Varying an antibody Fv against a DUF4286 family protein

The target is a DUF4286 family protein from Cytophagales: MIQYNLSLFFENSVEEKAILALRKIIVPEIEKQSFISRVYLFEITSHQEPDSKGFSLQCWIEPEFEKQLEIIEALVSGFLIEEFPNQHVYFPSQLKKL

The starting Fv, numbered sequentially along each chain, is: VH: QVQLQESGPGLVKPSETLSLTCTVSGFSVKYNILHWVRQAPGKGLEWLGVIEFGEKTNYNTPFTSRLTISVDTSKNQFSLKLSSVTAADTAVYYCARERMSAFGHWGQGTLVTVSS VL: EIVLTQSPDFQSVTPKEKVTITCRASQSIKDFLHWYQQKPDQSPKLLIKHADLLHSGIPSRFSGSGSGTDFTLTINSLEAEDAATYYCQQGDEDPVTFGQGTKLEIK

All structures here are computed models, and the binding outcomes are predictions drawn from them, not measurements.

The first step combines heavy S101G with light L53V, and this binder should bind far less avidly than the start. Heavy S101 hydrogen bonds to target E29, while light L53 rests against target L20 and I25. Glycine removes the hydroxyl and valine shortens the hydrophobic reach. Either could matter, but the variant cannot be placed reliably on the target, and the start is kept.

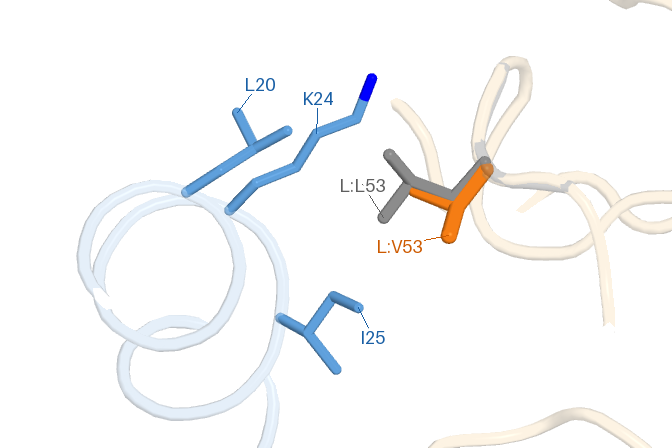
Light L53V is overlaid on the earlier pose, with the old side chain gray, the new one orange, and target L20, K24 and I25 blue. These views use one predicted model apiece and draw its polar contacts as dashes; only those that persist from model to model count as bonds in the text.

Next comes heavy K56D with light D31G, whose predicted binding is on par with the start. Heavy K56 loses a glancing contact with target S34, light D31 loses its packing against target K24, and the backbone hydrogen bond between light H50 and K24 also goes. These contacts seem dispensable, but neither mutation is adopted.

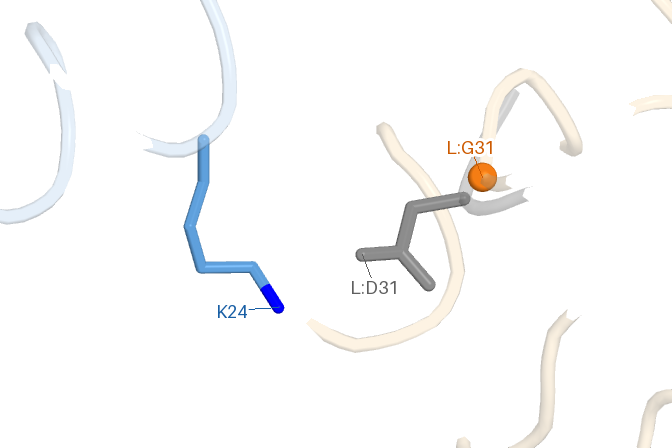
Light D31G is shown beside target K24.

The heavy G104Y variant, set against the start, is predicted to be a far stronger binder. Glycine at this CDR-H3 position makes no lasting contact, whereas tyrosine lies against target E82 and hydrogen bonds to E83. The gain probably comes from adding both a broad packing surface and a donor suited to a carboxylate. This becomes the best design so far.

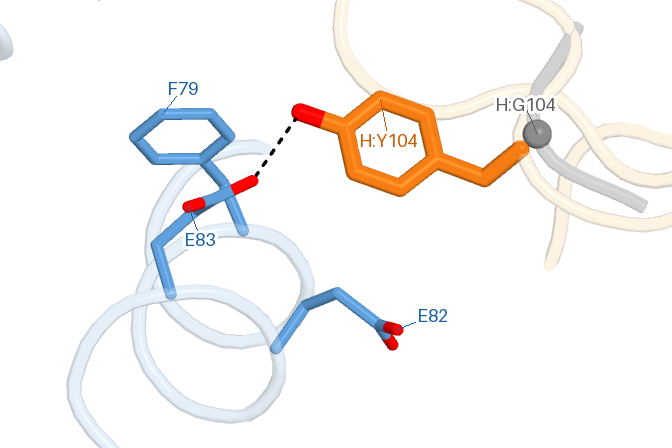
Heavy G104Y is shown with target F79, E82 and E83.

With heavy Y104Q, the binder is expected to bind much less avidly than the best design so far. The tyrosine's contacts with target E82 and E83 give way to an uncertain pose. Glutamine can also donate hydrogen bonds, so the loss suggests that the ring's reach or rigidity matters. Tyrosine stays.

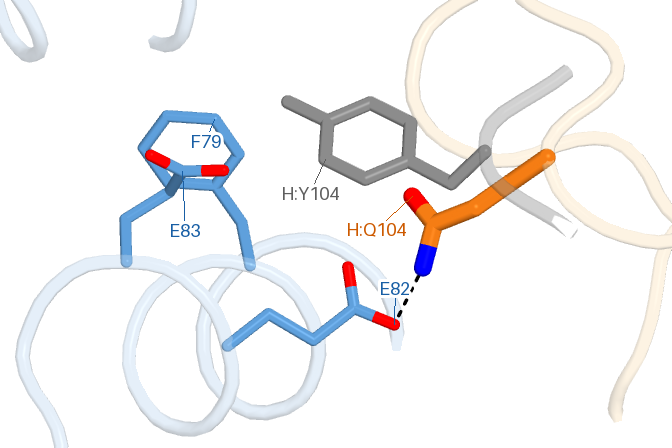
Heavy Y104Q is shown with target F79, E82 and E83.

The predicted outcome of heavy Y104F is a large loss of binding. Phenylalanine retains the ring that meets target E82 but lacks the hydroxyl for E83, and no dependable complex emerges. Together with the glutamine result, this suggests that the position needs both ring and hydroxyl, and tyrosine is retained.

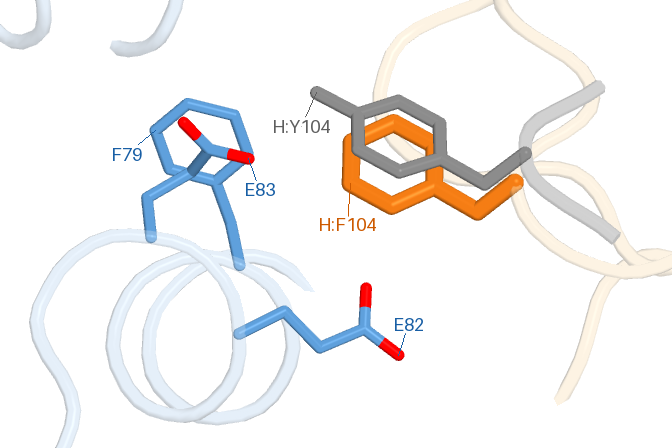
Heavy Y104F is shown with target F79, E82 and E83.

When light H55F and light G91Y are introduced, the modelled complex is far weaker. Light H55 only grazes target E83, while light G91 in CDR-L3 makes a backbone hydrogen bond to target K32. A bulky ring in place of glycine might crowd that contact, but with paired mutations and no reliable pose, the cause stays open. Both are dropped.

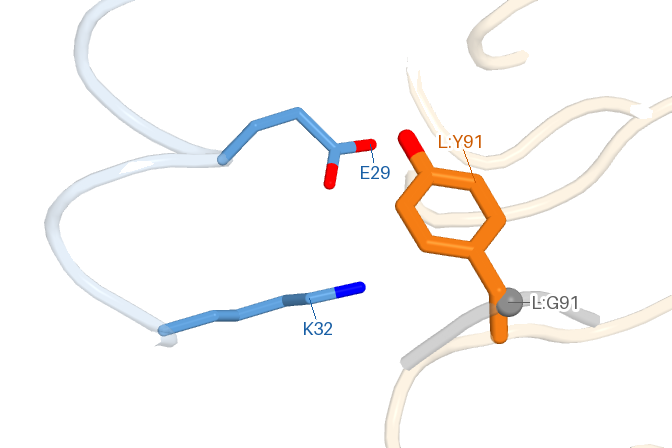
Light G91Y is overlaid on the earlier pose near target E29 and K32.

The binder with heavy M100F and heavy S101N is predicted to bind far less avidly than the best design so far. Heavy M100 nestles among target I25, I26, E29, L75 and F79, and heavy S101 hydrogen bonds to E29. A rigid ring may fit this largely hydrophobic pocket less well than flexible methionine, though this step cannot separate the mutations. The new contacts are uncertain, and the pair is set aside.

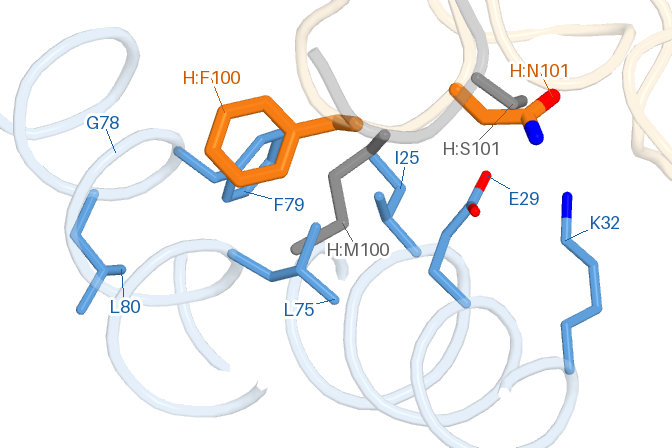
Heavy M100F and S101N are overlaid on the earlier pose near target I25, E29, L75 and F79.

For heavy R99H with heavy M100K, computed binding is much weaker. Heavy R99 lies against target G78 and hydrogen bonds to its backbone, which histidine may be too short to do. Lysine, meanwhile, would bring a charge into the methionine's hydrophobic surroundings. Both explanations are inferences, since the variant finds no convincing placement, and neither mutation is kept.

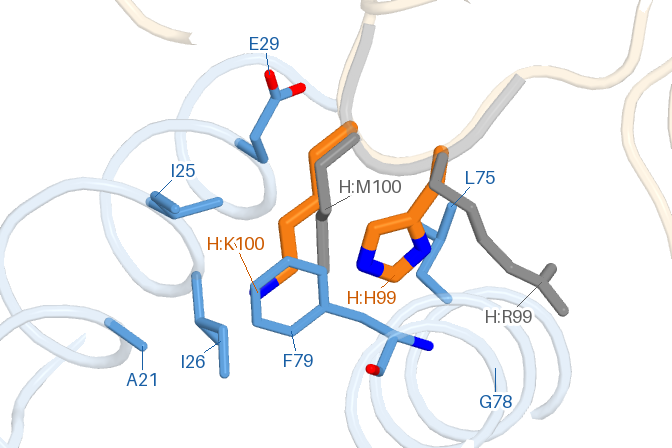
Heavy R99H and M100K are overlaid on the earlier pose near target I25, I26, L75, G78 and F79.

The variant with heavy Y31N and light L53I, set against the best design so far, is a stronger predicted binder. Heavy position 31 has no stable target contact before or after, and light I53 touches target L20, K24 and I25 just as leucine did. Light H50 even loses its backbone hydrogen bond to target K24. The contacts do not explain the gain, and both mutations are carried forward.

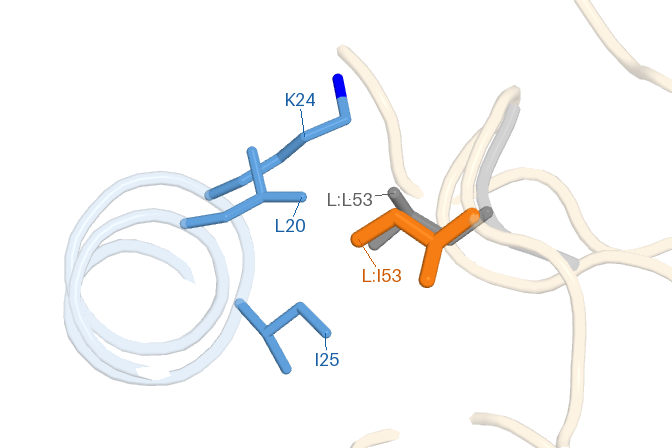
Light L53I is shown with target L20, K24 and I25.

With light H50L, the binder is expected to bind far less avidly. This CDR-L2 histidine sits against target I25 and hydrogen bonds to E29, while the leucine variant has no well-defined pose. Leucine could suit I25 but offers the carboxylate no polar partner, a plausible reason for the loss. Histidine remains.

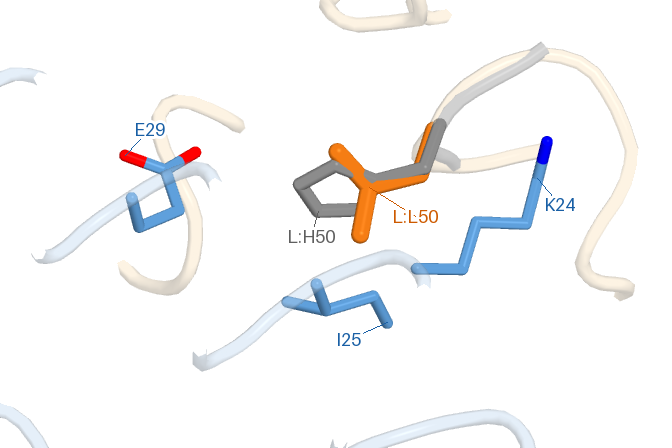
Light H50L is overlaid on the earlier pose near target K24, I25 and E29.

The computed outcome of heavy M100E with light G91A is a large loss of binding. Glutamate would put a negative charge in the methionine's pocket, close to target E29, and alanine might disturb the backbone hydrogen bond from light G91 to target K32. The model is too uncertain to show which matters, and both mutations are left behind.

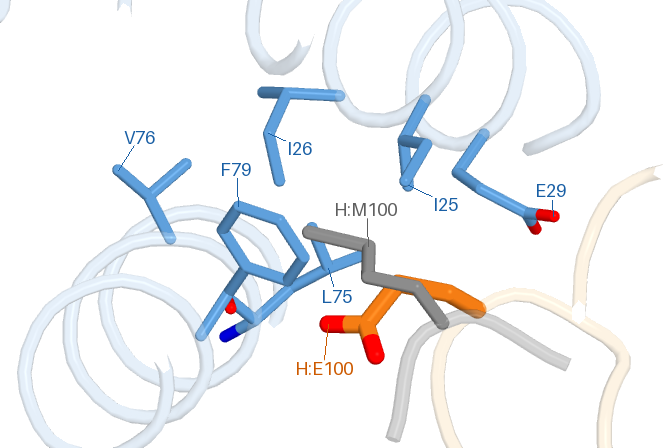
Heavy M100E is shown with target I25, I26, E29, L75, V76 and F79.

When light D52Q is introduced, the complex is predicted to be about as tight as before. The aspartate's salt bridge with target K24 dwindles to a faint touch, and K24 also loses its salt bridge with light D31 and its packing with light I53. Charge pairing at this lysine apparently adds little. The design keeps light D52.

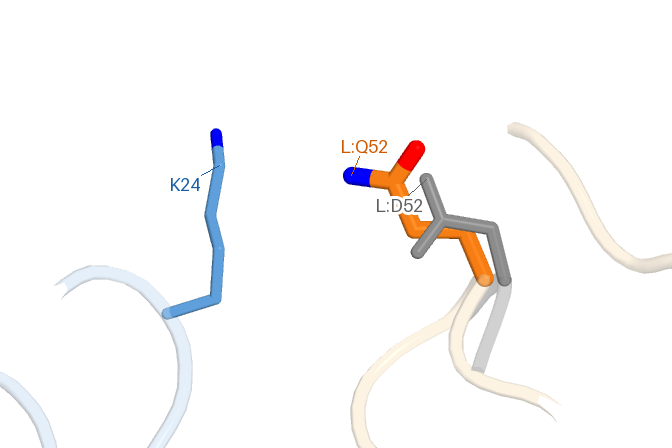
Light D52Q is shown beside target K24.

The binder with heavy R99I should, by prediction, bind more avidly than the best design so far. Arginine at this stage contacts target G78, hydrogen bonds to its backbone and forms a salt bridge with E82. Isoleucine instead packs against target F79 and E82, and heavy H105 shifts from hydrogen bonding with E82 to resting against it. Compact hydrophobic packing may be worth more here than a long, flexible side chain's polar bonds. The mutation is carried forward.

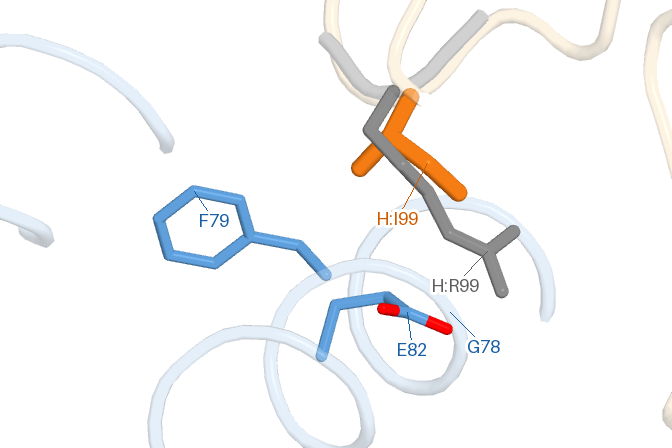
Heavy R99I is shown with target G78, F79 and E82.

For heavy S101N alone, modelled binding is on par with the best design so far. Asparagine preserves the hydrogen bond to target E29. Nearby, heavy M100 gains contact with target V76 and light D92 gains a backbone hydrogen bond to target K32, but E29 loses its packing with light F32 and lies near the like-charged heavy E98. Serine stays. This tolerance points to heavy M100F as the likelier problem in the earlier pair, although the surrounding design has since changed.

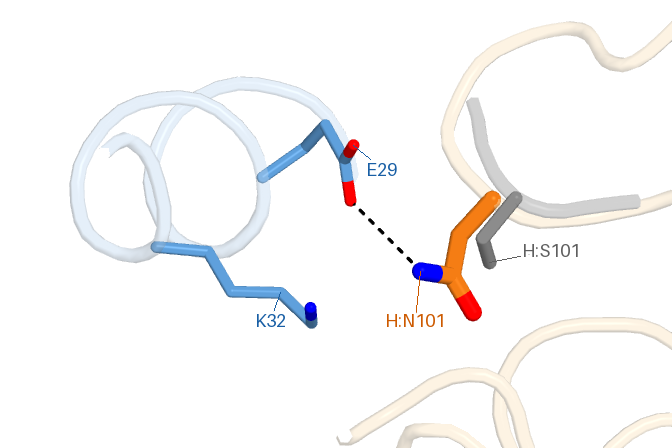
Heavy S101N is shown with target E29 and K32.

The heavy F53M variant is predicted to be an equivalent binder. At this CDR-H2 position, methionine covers target I71, A74 and L75 just as phenylalanine does, suggesting that the patch needs hydrophobic bulk but not necessarily a ring. Phenylalanine is kept.

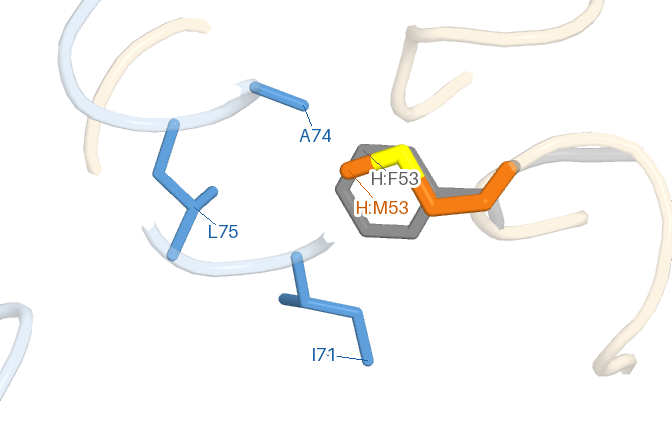
Heavy F53M is shown with target I71, A74 and L75.

With heavy N31D, the binder is expected to bind much as before. Both side chains merely brush target A74 from CDR-H1, so the added charge is probably too peripheral to matter. Asparagine stays.

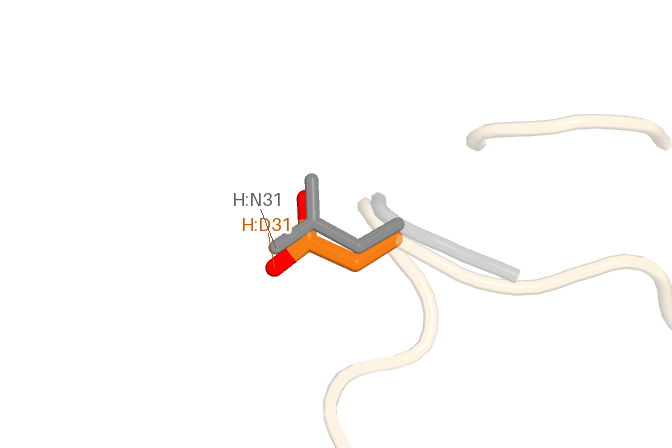
Heavy N31D is shown with no target residue near enough to draw.

The predicted outcome of light F32I is no real change in binding. The CDR-L1 phenylalanine lies across target P28, E29 and K32, whereas isoleucine scarcely reaches K32. New backbone hydrogen bonds, from light H50 to target K24 and light D92 to target K32, may offset the lost packing. The mutation is not adopted.

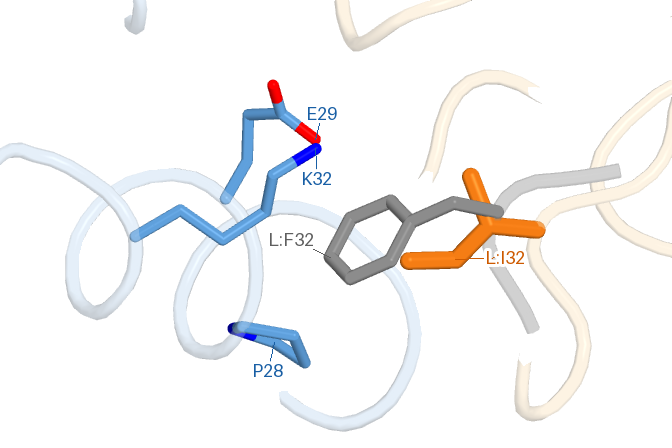
Light F32I is shown with target P28, E29 and K32.

The best design overall carries heavy Y31N, R99I and G104Y with light L53I, and is predicted to bind far more strongly than the start: VH: QVQLQESGPGLVKPSETLSLTCTVSGFSVKNNILHWVRQAPGKGLEWLGVIEFGEKTNYNTPFTSRLTISVDTSKNQFSLKLSSVTAADTAVYYCAREIMSAFYHWGQGTLVTVSS VL: EIVLTQSPDFQSVTPKEKVTITCRASQSIKDFLHWYQQKPDQSPKLLIKHADILHSGIPSRFSGSGSGTDFTLTINSLEAEDAATYYCQQGDEDPVTFGQGTKLEIK

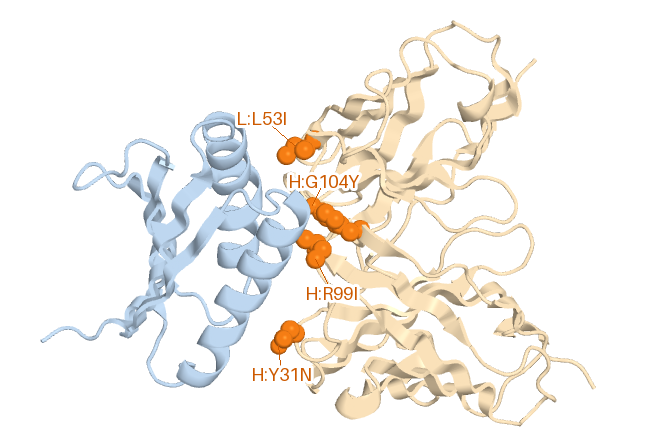
The final complex shows the target in pale blue and the binder in pale orange, with side chains that differ from the start as orange spheres.

The predictions favor a binder that grips this target's helices chiefly through CDR-H3. They prefer tyrosine at heavy 104, offering a ring and a hydroxyl to target E82 and E83, and isoleucine over arginine at heavy 99, against target F79. Methionine at heavy 100 fills the pocket formed by target I25, I26, L75 and F79. Target E29 appears to want polar neighbors, with serine or asparagine at heavy 101 and histidine at light 50. Around this core, phenylalanine or methionine serves at heavy 53 and isoleucine suits light 53, while the light F32 ring and the salt bridges to target K24 seem negotiable.

The predictions argue against glycine, glutamine or phenylalanine at heavy 104 and leucine at light 50. They also counsel avoiding a charge or a ring at heavy 100, glycine at heavy 101 and larger residues in place of light G91, though those warnings rest on paired mutations.